# Side-chain changes in a minibinder against a Fodinicurvata PAS domain-containing protein

Target, a PAS domain-containing protein from Fodinicurvata (possibly one domain of it): MAVDAKAYGFQEDASEAVRHLSAHLDSLRDGRTMPPKSKLFPEELPPSLLPGLFVVQVLGDEGPGSTGPWQLRYRLVGTHIVDASGIDWTGQELGPALLENRWQSYREAYEAPLRTRQPTCHRHDFRNFSEGRSYSSRRYLFPLCDSQERITLLVGFFVIESGAWRFG

Starting minibinder, 63 residues: MSDDFEDLSEADARREAEEVVEESGVRLSPRELRRALRQLNQVRRFFGLSRRRFRRLAERVFQ

Predicted structure:
Amino acid sequence: MAVDAKAYGFQEDASEAVRHLSAHLDSLRDGRTMPPKSKLFPEELPPSLLPGLFVVQVLGDEGPGSTGPWQLRYRLVGTHIVDASGIDWTGQELGPALLENRWQSYREAYEAPLRTRQPTCHRHDFRNFSEGRSYSSRRYLFPLCDSQERITLLVGFFVIESGAWRFG
Amino acid sequence: MSDDFEDLSEADARREAEEVVEESGVRLSPRELRRALRQLNQVRRFFGLSRRRFRRLAERVFQ
Repeated sequence: MAVDAKAYGFQEDASEAVRHLSAHLDSLRDGRTMPPKSKLFPEELPPSLLPGLFVVQVLGDEGPGSTGPWQLRYRLVGTHIVDASGIDWTGQELGPALLENRWQSYREAYEAPLRTRQPTCHRHDFRNFSEGRSYSSRRYLFPLCDSQERITLLVGFFVIESGAWRFG
Repeated sequence: MSDDFEDLSEADARREAEEVVEESGVRLSPRELRRALRQLNQVRRFFGLSRRRFRRLAERVFQ
């Protein structure tokens, strides 16, 4: 049976990859608010997702009602993301030292799923400085939890949209 | 040191992935191959994949 993304994740997104990721993660929830990290097996994901996939470790979540502070660290950054940004942030902590003037925008985006305990999507326009091109993109974040419903992981997916009118 | 129940080493992972590429017949430029190997290794390291699980992942990637 085809996995139906309507129950968890995103439907207005035209990307088949995001719908497949949503449906896969939804299938792991088994009635819970969010999927347990312990049920995530990467070899069972559609392999076309891997280039746009990233993983963020979450520390400091105390379960439902938690307001932070959270500590966030990249643990996996897919090759498409590295190619687009020019930087592999794997192992680095998100914060003012890494992101400087971008920190507040990133903080708002990454903390949204931690507060809502639901998947989120944020649109960002960005410039590839190595090529001097501008892109419109979407960052999808899916929270995963431990057995006590503390969020321990964000699975992210990054989509560069084909808004050609923005390439200048 | 390397067995089916322990984490696969980076050298062994490269060997496994290259075997899968050759068996699949997929043609990749050297840059494309390096990118795919880096991606596979990121997943292997974070999830602690065994040889069997890593090969399954590579087979799905290089299909």

The site combined a nonpolar patch (target L40, P42, L50, V55, L76) with acidic residues (target E43, E44, D83, D88). Binder helix 2 lay across the patch through Q39, Q42, V43, F46 and F47, while helix 3 met target residues 41–47 through R53, R56, L57 and R60. All structures and effects on binding were computed, not measured. Each trial modified the best design so far, called the parent sequence.

1. With R35→L + Q42→S + L57→P + R60→Y, the binder was predicted to bind far less avidly than the starting design, which remained the parent sequence. Binder R35 had formed a salt bridge with target D83, and R60 had hydrogen-bonded to the target backbone at E43, E44 and L45. The variant could not be placed reliably. Losing both arginines, or distorting helix 3 with proline, could have been responsible.

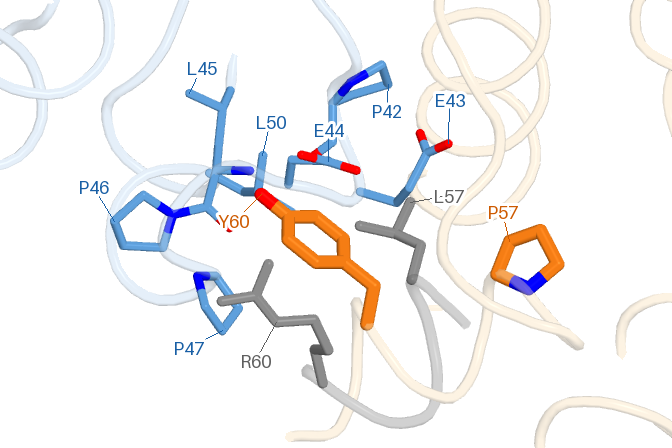
R60→Y and L57→P overlaid on the parent pose, with old side chains gray, new ones orange, and target residues 42–47 and L50 blue. These views use one predicted model apiece and draw its polar contacts as dashes; the discussion ignores those that don't recur across predictions.

2. For V43→F + F47→H + R53→K + R60→Q, the computed call was much weaker binding, with no dependable pose. Binder V43 and F47 had rested against target P42 and nearby leucines, while R53 had paired with target E43. Extra bulk at 43 and a polar ring at 47 may have fitted the patch poorly, though the lost arginines were equally plausible causes.

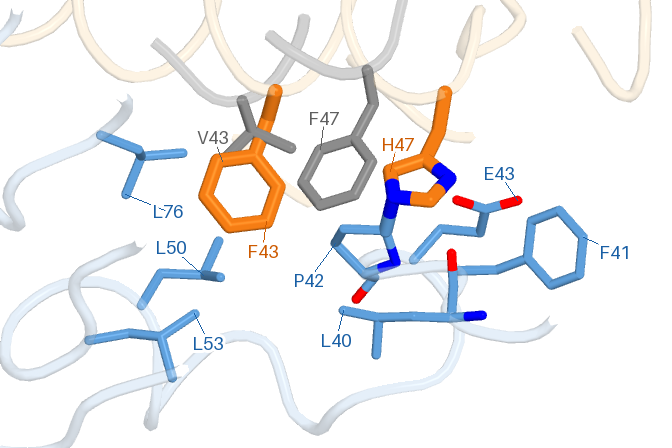
V43→F and F47→H near target L40, P42, L50 and L76.

3. Swapped into the parent sequence, F47→Y + R56→K severely impaired modelled binding and left the pose uncertain. Lysine preserved the charge that binder R56 had offered target E44. Tyrosine added a hydroxyl to the ring that had touched target L40 and P42, making it the likelier problem, since burying an unpaired polar group is costly.

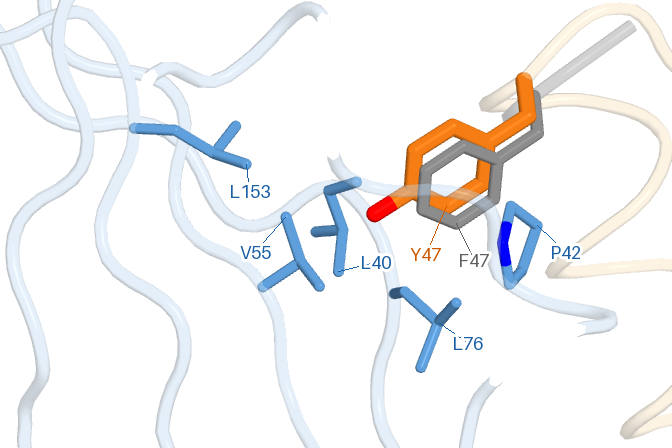
F47→Y among target L40, P42, V55 and L76.

4. In silico, R35→H + R38→M + Q42→I + R53→Y lowered affinity sharply, and no clear binding mode remained. The changes removed the binder's salt-bridge partners for target D83 and E43, as well as the amide that had bonded to the backbone of target V77. Reduced polar complementarity was a reasonable explanation.

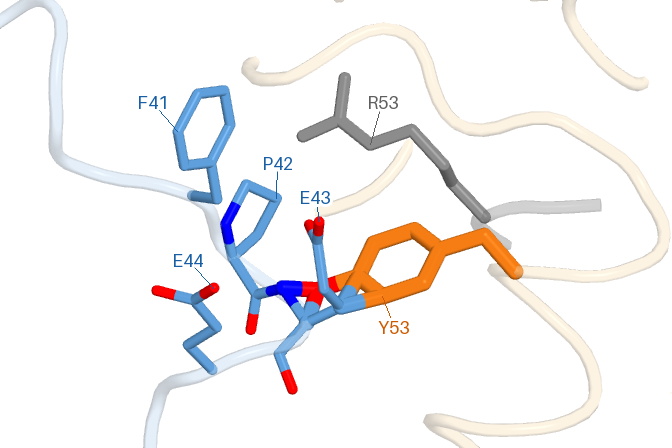
R53→Y beside target F41, P42, E43 and E44.

5. With Q42→R + F46→D + R56→H + V61→I, the binder was expected to bind far less avidly, and its placement was unresolved. Binder F46 had lain against target V55 and R75, where a partly buried carboxylate may have been unfavorable despite the nearby positive charge. Histidine, usually neutral, probably also made a poorer partner for target E44 than binder R56 had.

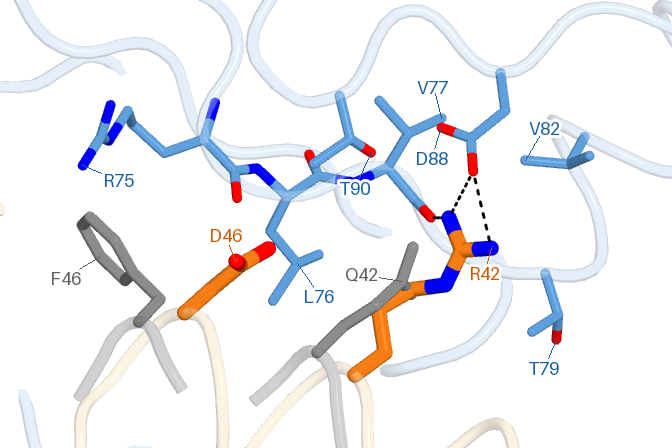
Q42→R and F46→D near target R75, L76, V77 and D88.

6. The prediction for V43→Q + F47→D was greatly weakened binding, without a trustworthy pose. Both original side chains had contacted target P42, with V43 also reaching target L76 and F47 target L40. An amide and a carboxylate would shed water there with little compensation, suggesting that at least one of these positions needed to stay nonpolar.

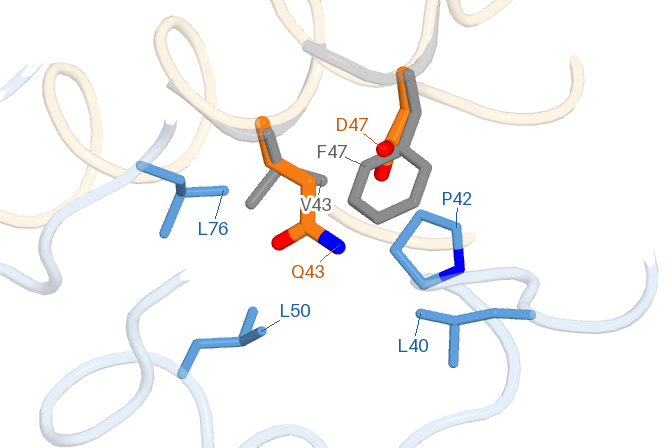
F47→D and V43→Q overlaid on the parent pose, with target L40, P42, L50 and L76.

7. Introduced together, E32→Q + Q42→R + F46→A + R56→K boosted predicted binding, and the variant became the parent sequence. Binder R42 gave up glutamine's packing on target L76 but kept the backbone hydrogen bond to target V77, adding a salt bridge to target D88 and a hydrogen bond to target T90. The small A46 touched target L76 in place of V55 and R75, and binder F47 picked up target V55. Binder K56 still paired with target E44 and also touched E43. Binder R35 lost its contact with target T79, and position 32 stayed off the interface. The reach and charge of R42 plausibly helped, although its presence in trial 5 showed that it was not sufficient in every context.

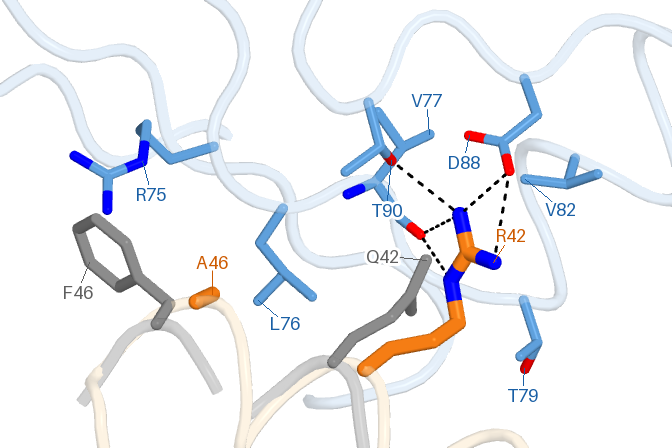
Q42→R and F46→A with target R75, L76, V77, D88 and T90.

8. In silico, R35→H + L49→I lowered affinity and was not kept. The salt bridge from binder R35 to target D83 dwindled to a glancing contact, as might be expected of a shorter, mostly uncharged residue. Binder loop position 49 only grazed the target before and after. Binder K56 also lost its bridge to target E44, so weaker charge pairing was the likely cause.

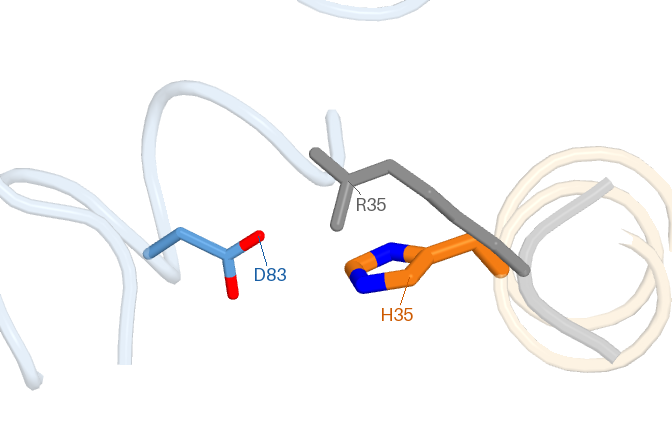
R35→H opposite target D83.

9. With E19→A + Q39→L, the binder was predicted to bind more avidly, and both changes were carried forward. In the parent sequence, Q39 had touched target L50 and P51 and hydrogen-bonded to target T79. Leucine packed against all three, and its nonpolar fit apparently outweighed the loss of that bond and of binder F47's contact with target V55. Position 19, in helix 1, had no persistent target contact in either form.

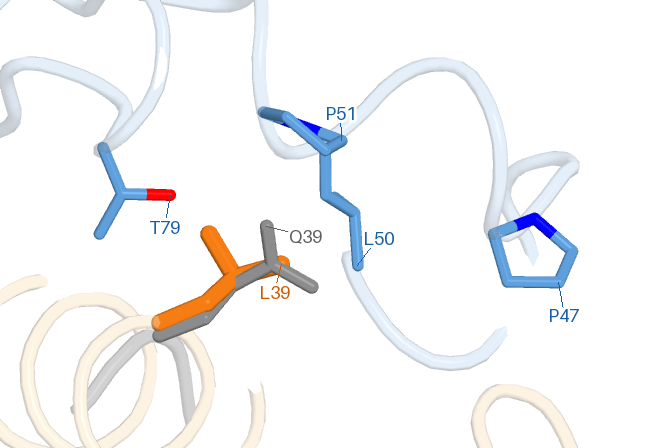
Q39→L beside target P47, L50, P51 and T79.

10. For V43→A + F47→H, computed binding was much weaker than for the parent sequence, and no reliable complex emerged. Alanine offered less surface to target P42 and L76, while histidine put polar atoms in the ring that had met target L40 and P42. As in trial 6, disrupted hydrophobic packing was the simplest reading.

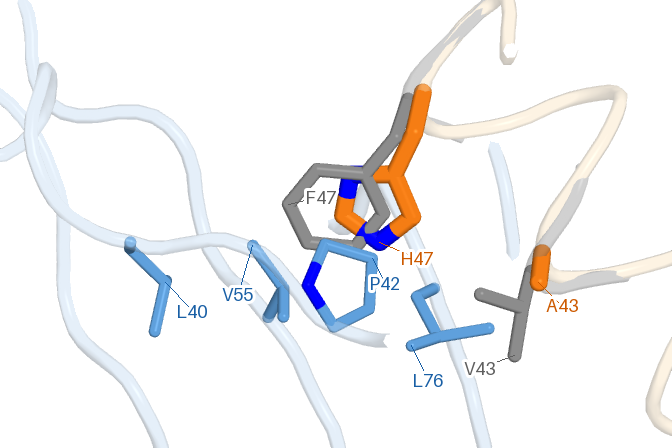
F47→H and V43→A overlaid on the parent pose, with target L40, P42, V55 and L76.

11. Swapped into the parent sequence, S9→D + L39→Q + R42→Q + K56→R impaired predicted binding. Binder Q42 held the backbone of target V77 but lost target D88 and T90, and Q39 no longer packed against target T79. Binder R56 only brushed target E43, and loop position 9 made no lasting contact. New contacts from binder A46 to target R75 and from binder F47 to target V55 did not compensate. This supported the value of L39 and R42 without separating them.

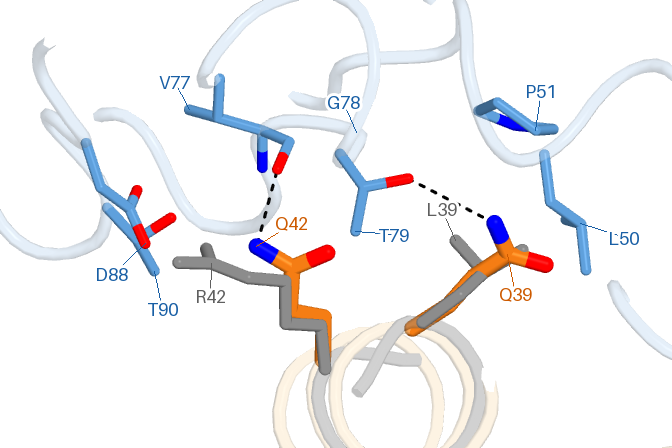
R42→Q and L39→Q with target L50, P51, V77, T79, D88 and T90.

12. In silico, R38→K + L39→Q + R42→E + L57→F reduced affinity greatly, leaving no credible pose. Glutamate put a negative charge where binder R42 had paired with target D88, so repulsion probably contributed. The other changes altered side chains that had packed against target T79 (binder 38 and 39) and E43 (binder 57).

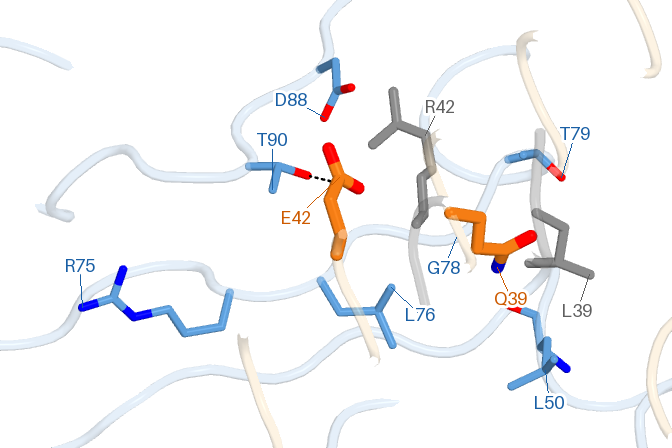
R42→E and L39→Q near target L50, T79, D88 and T90.

13. With R42→N + R60→Y, the binder was expected to bind far less avidly and could not be positioned with confidence. Asparagine lacked the length and charge to bridge to target D88. Tyrosine was unlikely to reproduce the hydrogen bonds from binder R60 to the target backbone at E43 and L45. Helices 2 and 3 may each have lost an anchor.

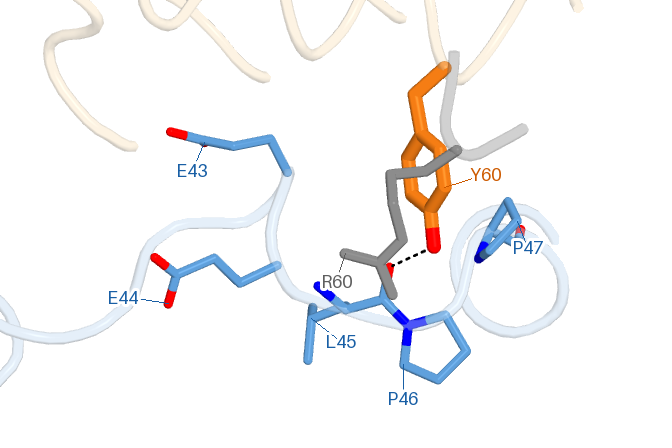
R60→Y alongside target E43 through P47.

14. The computed call for R53→K + R60→Y was far weaker binding, with an undetermined pose. Binder R42 was intact here, so changes in helix 3 alone sufficed. Lysine kept the charge of R53 but lacked its flat guanidinium group, which may have suited target F41 and E43. That effect could not be separated from the loss of binder R60.

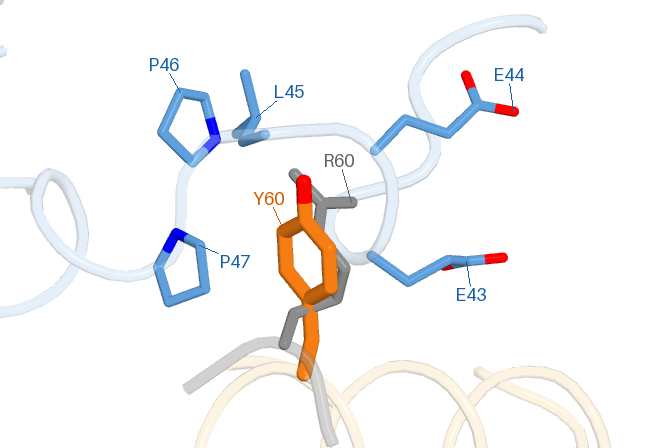
R60→Y with target E43, E44, L45, P46 and P47.

15. Placed in the parent sequence, R38→K + K56→E + L57→Q + R60→W severely impaired modelled binding, and no settled pose was found. Binder K56 and L57 had both leaned on target E43. A glutamate at 56 would probably be repelled by that acidic stretch, and tryptophan could hardly match arginine as a hydrogen-bond donor to its backbone.

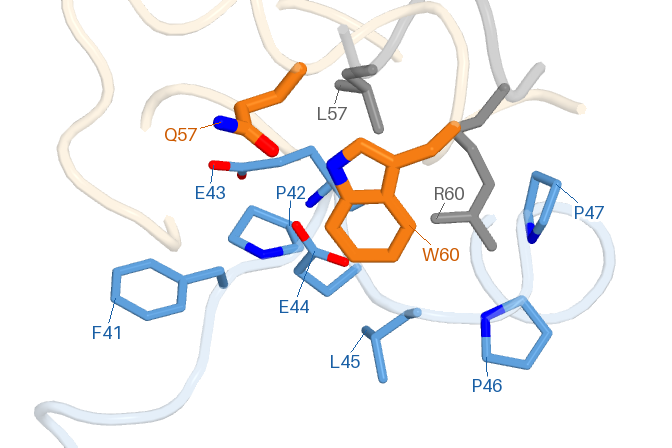
R60→W and L57→Q overlaid on the parent pose, with target F41 through P47.

16. In silico, D7→I + R38→D raised affinity, and the variant became the parent sequence. Binder position 38, in helix 2, packed against target T79 as either arginine or aspartate, and loop position 7 had no stable target contact before or after. The contacts did not explain the gain.

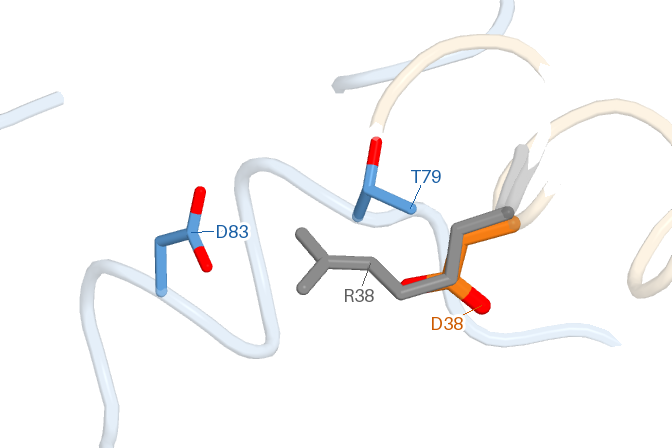
R38→D near target T79 and D83.

17. With A46→L + R53→K + L57→A + R60→L, the binder was predicted to bind far less avidly, in no well-defined orientation. A leucine side chain at 60 could not hydrogen-bond to the target backbone, and alanine at 57 offered less surface to target E43. Added bulk at 46, beside target L76, or the replacement of binder R53 may also have mattered.

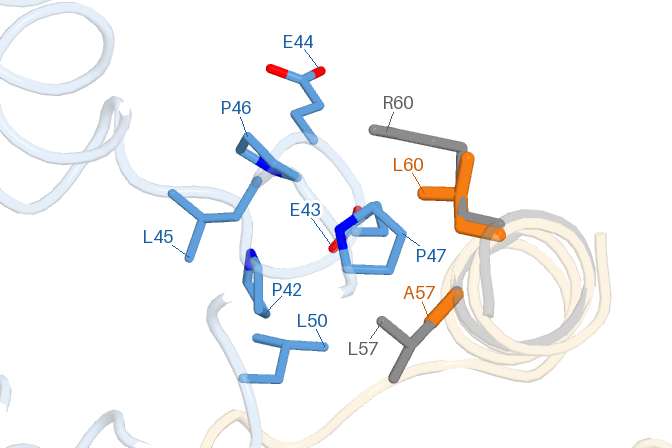
R60→L and L57→A overlaid on the parent pose, with target P42 through P47 and L50.

18. For R42→Y + R53→E, predicted binding was greatly weakened relative to the parent sequence, and the pose was unreliable. Tyrosine removed the positive charge facing target D88, while glutamate reversed the charge facing target E43. Losing both salt bridges, with possible repulsion at the second, was the probable cause.

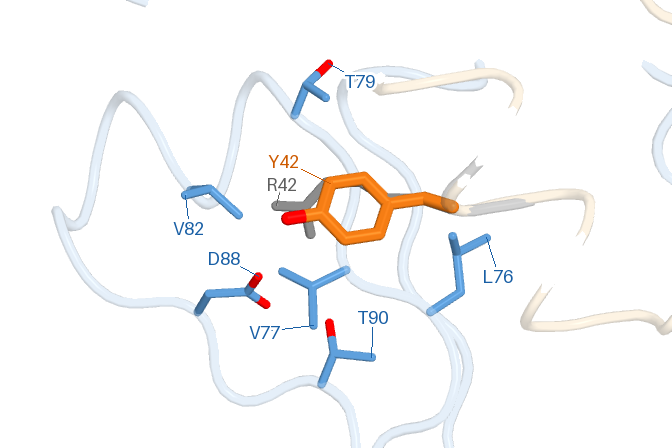
R42→Y overlaid on the parent pose, with target L76, V77, D88 and T90.

The best design came from trial 16 and carried D7→I + E19→A + E32→Q + R38→D + Q39→L + Q42→R + F46→A + R56→K. Its interface was modelled with confidence, and its predicted binding was far better than that of the starting design.

Final sequence: MSDDFEILSEADARREAEAVVEESGVRLSPRQLRRALDLLNRVRRAFGLSRRRFRKLAERVFQ

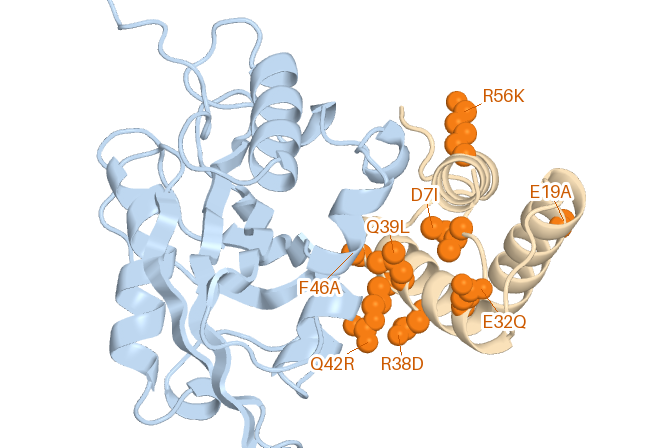
The final complex, with the target pale blue, the binder pale orange, and side chains that differ from the start as orange spheres.

Overall, the predictions favored a nonpolar center flanked by arginines, although no trial changed a position alone. On binder helix 2, they favored leucine at 39 against target L50, P51 and T79, valine at 43 against target P42 and L76, and phenylalanine at 47 against target L40 and P42. Alanine sufficed at 46, and aspartate was accepted at 38. Arginine suited position 35, opposite target D83, and position 42, where it reached both target D88 and the V77 backbone. On helix 3, the favored residues were R53 against target F41 and E43, K56 and L57 against target E43, and R60 bonded to the target backbone at E43 and L45. The predictions argued against polar groups at binder 47, altered size or polarity at 43, acidic residues at 42, 46, 53 or 56, and replacement of L57 or of the arginines at 35, 42, 53 and 60.